Designing a minibinder against DevR (DosR)

This site on the transcriptional regulatory protein DevR (DosR) from Atribacteria poses a problem of mixed chemistry. Aromatic and aliphatic side chains lie among loops rich in charged groups, so a binder must cover greasy surfaces while offering partners to the polar atoms it takes out of water. No measurements enter this account: structures and outcomes alike are computed.

Target sequence: MVSTTNKTIKVFLVDDNRFFLEGLAYIIATNQQLQVVGTANNGKEALKKIGEANPNVVVTDLVLPDINGIRLAKEILNKKNDVRVIVLSIYKDPEFIKAAKKVGVFAYLYKDESVDQLNRTIIEAYRSLSIQPTKKV

The starting design is an 84-residue helical minibinder: MKLEEKLKEAEKNKKGRKRSKKEIFYTLLGEVIRALENGETNKEEIRKRIIKELKDEGIYNEEAERQADKILEYVEKRRKRKKQ

In silico complex, binder last:
Amino acid sequence: MVSTTNKTIKVFLVDDNRFFLEGLAYIIATNQQLQVVGTANNGKEALKKIGEANPNVVVTDLVLPDINGIRLAKEILNKKNDVRVIVLSIYKDPEFIKAAKKVGVFAYLYKDESVDQLNRTIIEAYRSLSIQPTKKV
Amino acid sequence: MKLEEKLKEAEKNKKGRKRSKKEIFYTLLGEVIRALENGETNKEEIRKRIIKELKDEGIYNEEAERQADKILEYVEKRRKRKKQ
């Protein structure tokens, strides 16, 4: 890392609501530590683009039109050991949280929480890469 | 109930669900960014539309005004960055 003022954490966003995604990406990009390197509106598109974008952190909705965000997280984490996944959802069902943690999701956050909390969690997820990389199974 | 069945039920129920204030804000921000990129230039008319959509989602009065102003402020910053 050459400068602390440059955007250094590569973030990829997945949500089926195009306008929500565009607005969220813009807000995240106002944080000097964060860079949105790609977005996708479904799981298949996300998997394809993530291979090219090589993000540090993926933030995904739970419910997507083709696959769910937990399945997406599992597929991402199976292919890459230098990435963290955060689920950002409206659903607070404990079974979803439990399933997300079981596949290795770093955090399960809610869409009604502040962007500051999302940004802090993204930074925490990035920092965890240097301490405990995703284990291969 | 199996996890997959709960997720399918969540997907089916996603339509018509009440959105959080944050969801509404980001969605409106994205809509306005797109509208401006499509050539809409009347900021007063855009602001009125934002406030109407906020009211439709249950956000009124001073809060709707503040959120509309905040959205327009973010969009102005994006427009300046695009010109550079």

Each variant is made from the working design, the best so far, and compared with it. Edits are always to the binder, and the target's residues are marked as such.

1. E31W replaces a helix 2 glutamate lying against target F19, and R81L replaces a helix 4 arginine that grazes target A29. Is binding preserved? Prediction: Yes, essentially preserved, and the working design stays. W31 still meets target F19, while L81 has no lasting contact. A large ring at position 31 seems to offer no obvious advantage.

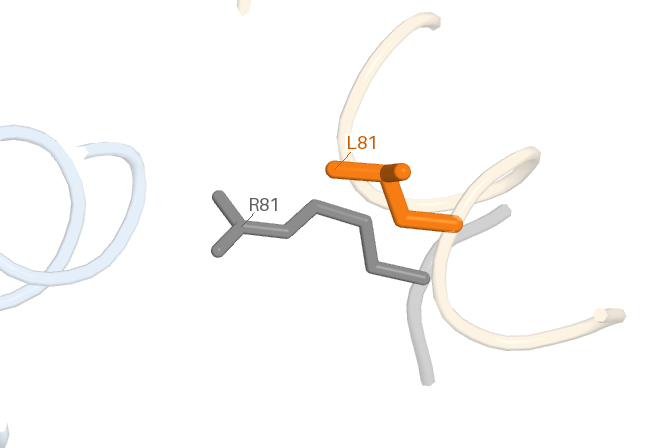
R81L, with the old binder laid onto the new pose, shows the old side chain in gray and the new in orange; target residues, blue in close-ups, are too distant to be drawn. These views use one predicted model apiece and draw its polar contacts as dashes; the text follows the consensus of the predictions, so the two can differ.

2. K14Q removes a helix 1 lysine that forms salt bridges with target D16 and D61 and a hydrogen bond to the backbone of target V63. In helix 2, E23D shortens a glutamate touching target K111, and Y26M replaces a ring resting on target F20, L24 and I27. How does this variant fare? Prediction: It fares worse. Q14 shifts to target I90 and Y91, D23 makes only glancing contacts, and M26 keeps the tyrosine's partners. Binder K6 also loses its salt bridge to target D93. Taking a positive charge away from the acidic pair is a plausible cause, though it is not isolated.

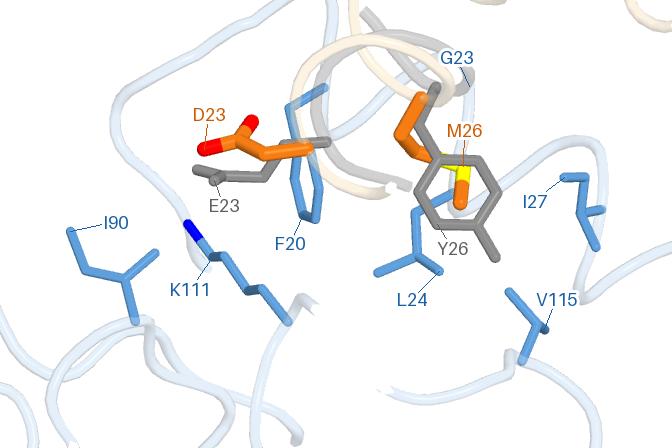
Y26M and E23D are shown with target F20, G23, L24, I27, I90 and K111.

3. K8E changes a helix 1 residue with no regular partner, A10P replaces an alanine touching target Y91 and F96, and R78F replaces a helix 4 arginine against target Y26. Is this an upgrade? Prediction: No, a downgrade. F78 stays on target Y26, but P10 loses the alanine's contacts, including a backbone hydrogen bond to target Y91. Proline lacks an amide hydrogen and probably distorts helix 1.

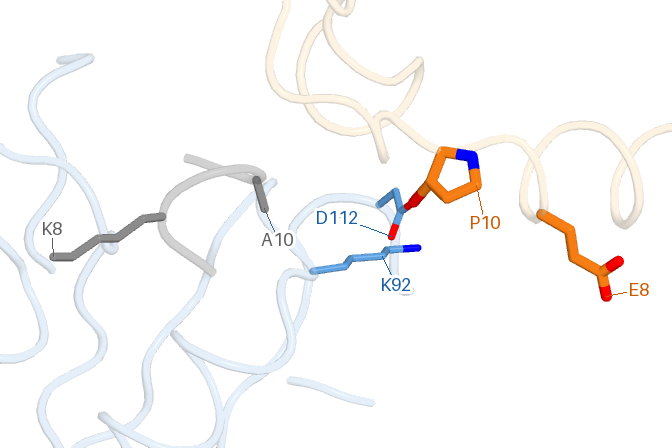
A10P and K8E appear with target K92 and D112, the old binder laid onto the new pose.

4. E11Q neutralizes a helix 1 glutamate beside target V63, and T27I replaces a helix 2 threonine that only brushes target N17, F19 and F20. Do they leave binding intact? Prediction: Yes, and they improve it, so both enter the working design. Q11 adds hydrogen bonds to the backbone of target L64 and P65, and binder I27 settles against target N17 and F20. An amide can donate hydrogen bonds where a carboxylate cannot, and isoleucine offers more nonpolar surface, so either edit could be responsible.

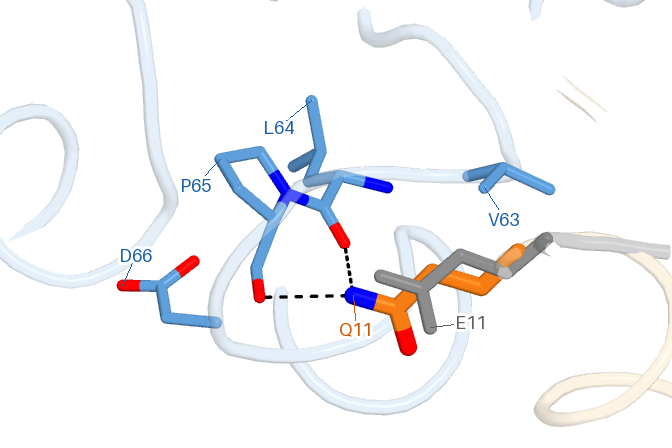
E11Q is shown with target V63, L64, P65 and D66.

5. L3I alters a helix 1 leucine on target F96 and A99. In helix 2, E23R reverses a charge beside target K111, and F25L removes a ring touching target I27. Would ordering this variant give you a better binder? Prediction: No, a far worse one. I3 keeps the leucine's partners, but L25 loses touch with the target. R23 forms salt bridges with target D15 and D16, yet sits near the positive target K111. Binder R17 leaves target I90, and helix 4 loses its hydrogen bonds to target Y26. Repulsion and disturbed packing may outweigh the new ion pairs.

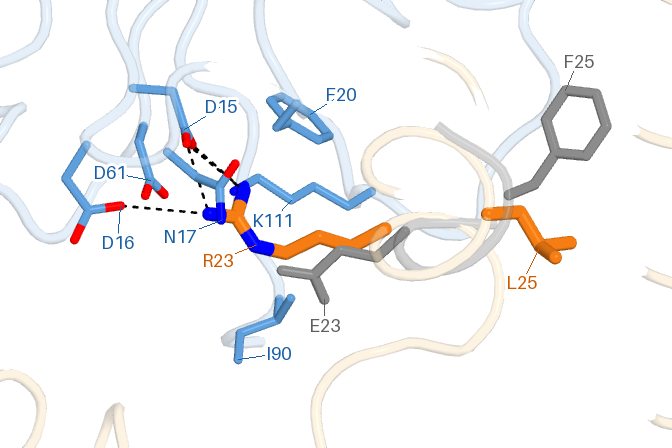
E23R and F25L are shown with target D15, D16, F20 and K111.

6. K22S trims a helix 2 lysine touching target D112, and Y74H changes a helix 4 ring lying on target Y26 and I27. Briefly, what happens to binding? Prediction: No appreciable effect, and neither edit is kept. S22 only skims the target loop, while H74 retains the tyrosine's contacts. The lysine apparently contributes little.

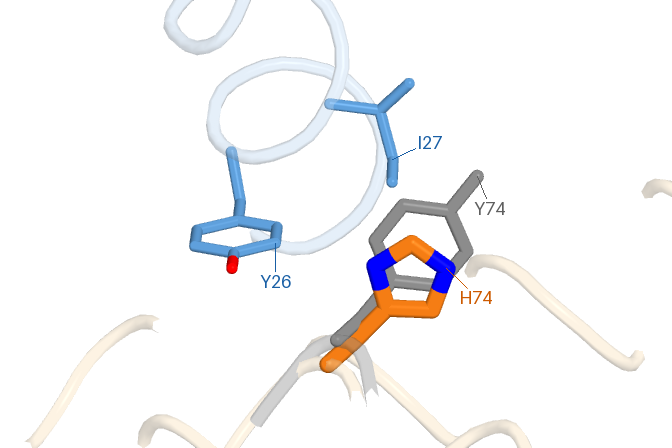
Y74H is shown with target Y26 and I27.

7. I33L reshapes a helix 2 residue touching target E22 and Y26. In helix 4, R78Y replaces the arginine on target Y26, and K80R changes a residue outside the interface. Is binding preserved? Prediction: Preserved and improved, and all three edits are carried forward. L33 and Y78 both meet target Y26, while R80 stays clear. The contacts change too little to explain the gain, though ring-to-ring packing or leucine's preference for helices might help.

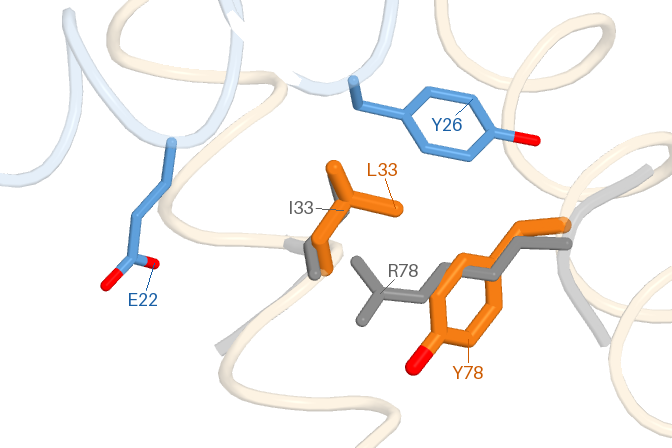
I33L and R78Y are shown with target E22 and Y26.

8. R17K changes a loop arginine that touches target I90 and lies near target K111. G30Y replaces a helix 2 glycine just within reach of target F19, E22 and G23. How does this variant compare with the working design? Prediction: It fares far worse. K17 disengages, and although Y30 meets target E22, G23 and Y26, its binder neighbors I27, L29 and E31 each lose contact with a partner. The bulky ring may wedge apart helices that glycine lets lie close, though the loop edit could share the blame.

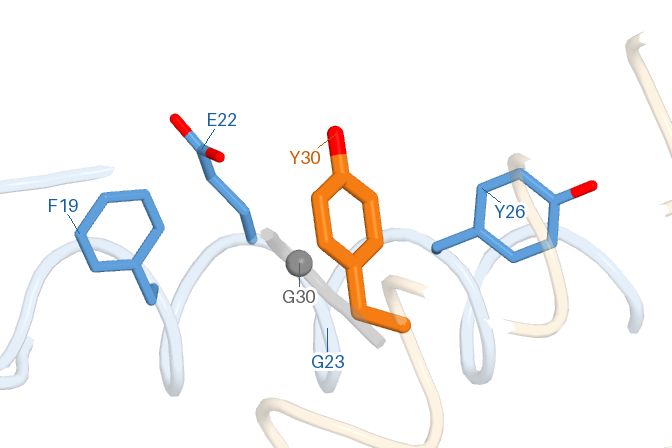
G30Y is shown with target F19, E22, G23 and Y26.

9. F25I, L29V and Y74F all alter residues touching target I27; binder L29, in helix 2, also meets target G23, and binder Y74 meets target Y26. Is this set an upgrade? Prediction: No, a large downgrade. I25 loses contact, V29 trades target I27 for target Y26, and F74 scarcely reaches that ring. None now covers target I27, and the new beta-branched side chains may also suit helix 2 poorly.

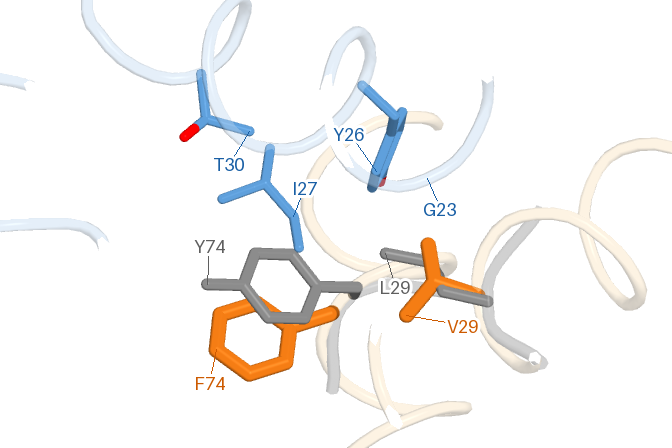
Y74F and L29V are shown with target G23, Y26, I27 and T30.

10. K2S and S20P change loop residues with no lasting target contact, and K22R replaces the lysine now against target K111 and D112. Does binding remain intact? Prediction: Yes, and it improves, so these edits join the working design. S2 remains free, while P20 rests on target I90 and D112. R22 extends along target D112, E113 and S114, hydrogen bonding to the backbone of E113. Proline may steady the binder's loop while arginine grips the target's, but their shares cannot be separated.

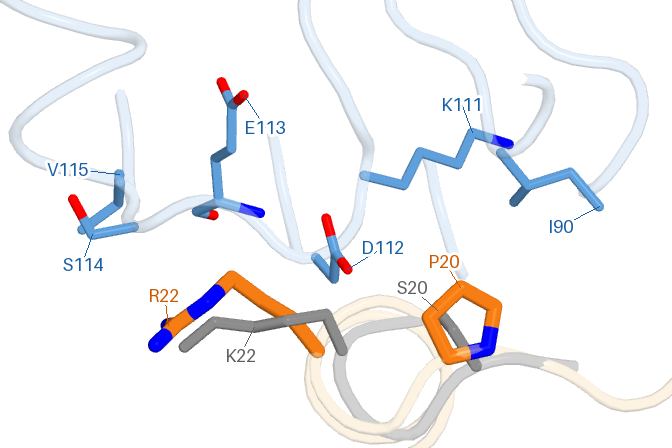
K22R and S20P are shown with target I90, D112, E113 and S114.

11. K8E changes the unengaged helix 1 lysine, and K77E changes a helix 4 lysine grazing target Y26 and T30. R34Y replaces a helix 2 arginine that touches target F19, pairs with target E22 and lies near target R18. Would ordering this give you a better binder? Prediction: No, an equivalent one, so the working design stands. Y34 keeps target F19, while E8 and E77 make little or no contact. Losing the salt bridge may be offset by relief of repulsion from target R18.

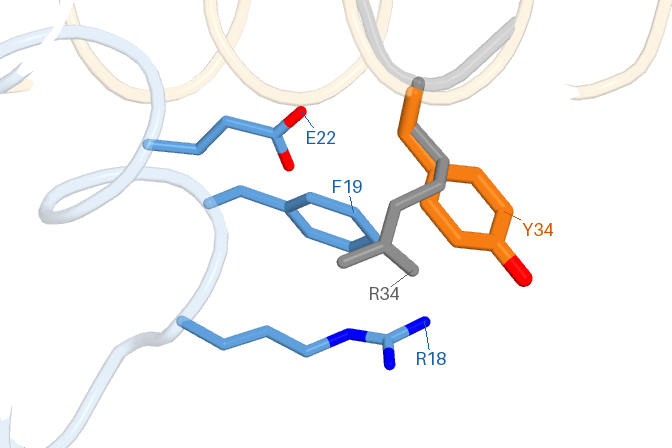
R34Y is shown with target R18, F19 and E22.

12. R22Y replaces the arginine along target D112 to S114, L33V shortens the leucine on target Y26, and R81W replaces an arginine that now brushes the same ring. In short, what is the effect on binding? Prediction: It is greatly impaired. Y22 covers the same loop without the hydrogen bond, V33 stays on target Y26, and W81 reaches target A29. Binder F25, Y74 and Y78 lose interactions with target Y26 or I27, suggesting that the damage extends beyond the edited positions.

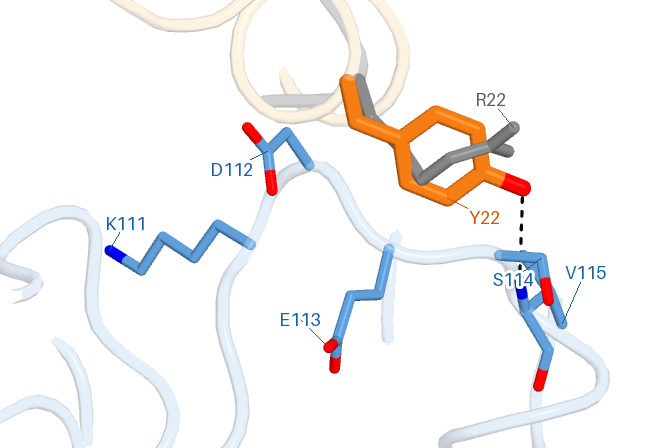
R22Y is shown with target K111, D112, E113, S114 and V115.

13. R34Y again removes the arginine paired with target E22, and K77E the lysine at the edge of target Y26 and T30. With them comes K43R, in helix 3 and off the interface. Is binding preserved? Prediction: Yes, essentially preserved, and the edits are not adopted. Y34 rests on target F19, R43 finds no partner, and binder L33 gains contact with target E22. The salt bridge at position 34 again looks dispensable when tyrosine takes its place.

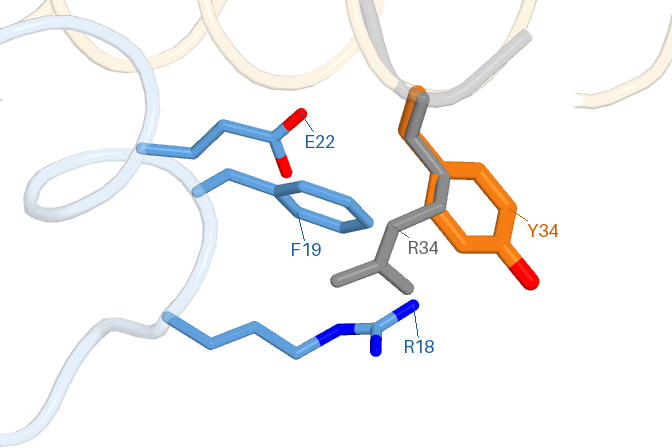
R34Y appears beside target R18, F19 and E22.

14. L3Y enlarges the leucine on target F96 and A99. E23D shortens the glutamate that now touches target F20 and pairs with target K111, and R34K replaces the arginine on target F19 and E22. How does this variant fare? Prediction: It fares far worse. Y3 adds target I70. D23 and K34 keep their salt bridges but lose target F20 and F19, respectively. Binder R17 also leaves target I90, and binder R22 loses its hydrogen bond. Conserving charge may not suffice when packing changes, though the bulk of Y3 could also matter.

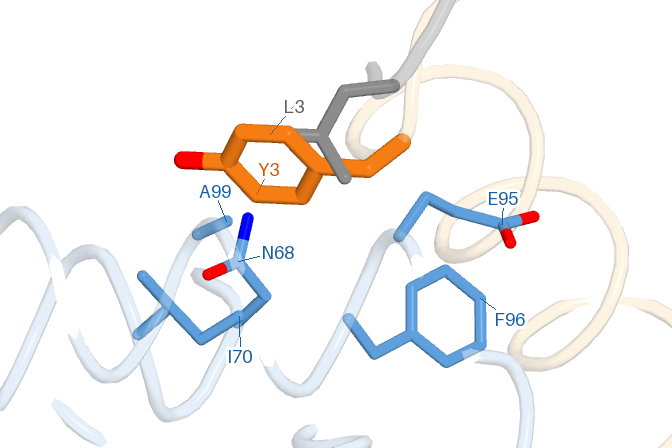
L3Y is shown with target N68, I70, E95, F96 and A99.

15. E45A changes a helix 3 glutamate outside the interface, and Y74L replaces the ring on target Y26 and I27. Is this an upgrade? Prediction: No, more of a sidegrade, and it is not kept. A45 stays clear, while L74 holds both partners and makes a backbone hydrogen bond to target Y26. Binder F25 slips off target I27. Neither that contact nor a ring at position 74 appears essential here.

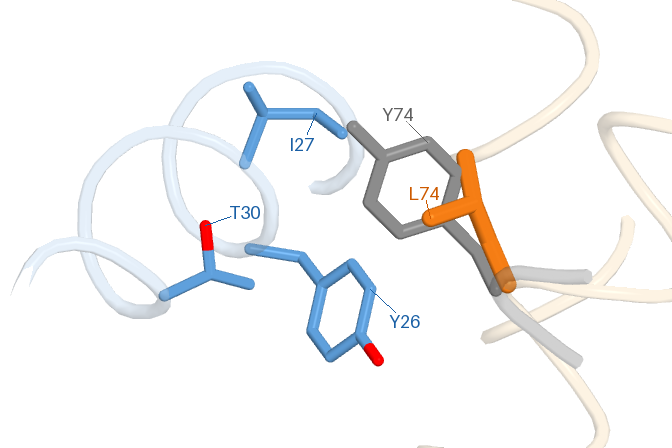
Y74L is shown with target Y26, I27 and T30.

16. F25Y adds a hydroxyl to the ring touching target I27, while Y74L again replaces the tyrosine on target Y26 and I27. Does this pair leave binding intact? Prediction: No, it impairs binding. Y25 only grazes target I27, and L74 keeps just target Y26. Since Y74L is tolerated alongside E45A, suspicion falls on F25Y, at least in this pairing. The more polar ring may disturb the nonpolar cluster around target I27.

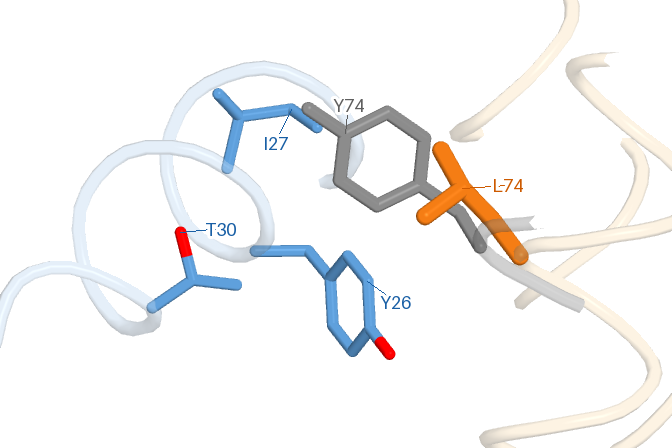
Y74L appears beside target Y26, I27 and T30.

17. L7H replaces a helix 1 leucine against target L62, N68 and F96. R22Y removes the arginine bonded to the backbone of target E113, and L29S replaces the leucine on target G23 and I27. Would ordering this give you a better binder? Prediction: No, a far worse one. H7 hydrogen bonds to the backbone of target L64 but leaves target L62 and F96. S29 shifts to target Y26, and Y22 lacks the arginine's hydrogen bond. The new polar contacts probably cannot repay these losses.

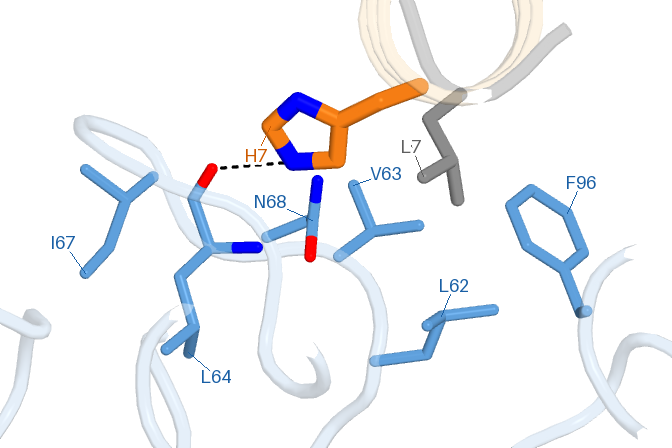
L7H is shown with target L62, V63, L64, I67, N68 and F96.

The best design overall is variant 10, which carries K2S, E11Q, S20P, K22R, T27I, I33L, R78Y and K80R. It is predicted to be a far better binder than the starting design, and its interface is modelled with confidence.

Final sequence: MSLEEKLKEAQKNKKGRKRPKREIFYILLGEVLRALENGETNKEEIRKRIIKELKDEGIYNEEAERQADKILEYVEKYRRRKKQ

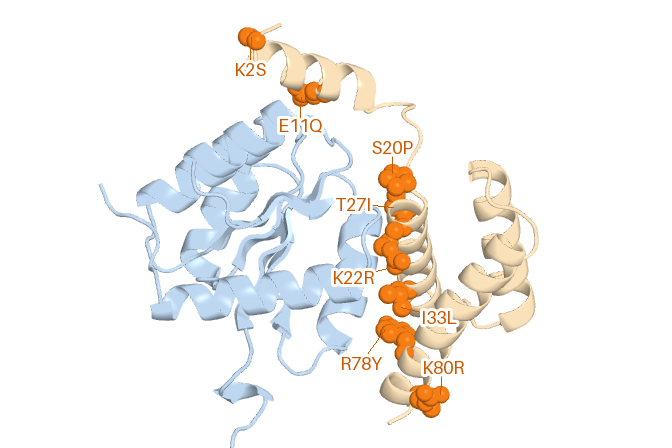
The whole final complex shows the target in pale blue and the binder in pale orange, with side chains that differ from the start as orange spheres.

What does this target want? Along binder helix 1, the predictions favor leucines at 3 and 7 against target F96, alanine at 10 beside target Y91, glutamine at 11 for the backbone of target L64 and P65, and lysine at 14 for target D16 and D61. Through the following loop and into helix 2, they favor R17 and P20 on target I90, arginine at 22 for the backbone of target E113, and a glutamate at 23 long enough to meet both target F20 and K111.

The target helix running from F19 to I27 is best covered by hydrophobic and aromatic side chains: binder F25, Y26, I27, L29 and L33, backed by Y74 and Y78 from helix 4. Binder positions 31, 34 and 74 tolerate some substitutions. The predictions disfavor variants with proline inside helix 1, bulk at 30, positive charge at 23, tyrosine at 22, or smaller or more polar residues at 7, 25 and 29. Because the edits come in groups, these preferences are firmer for the combinations than for any single residue.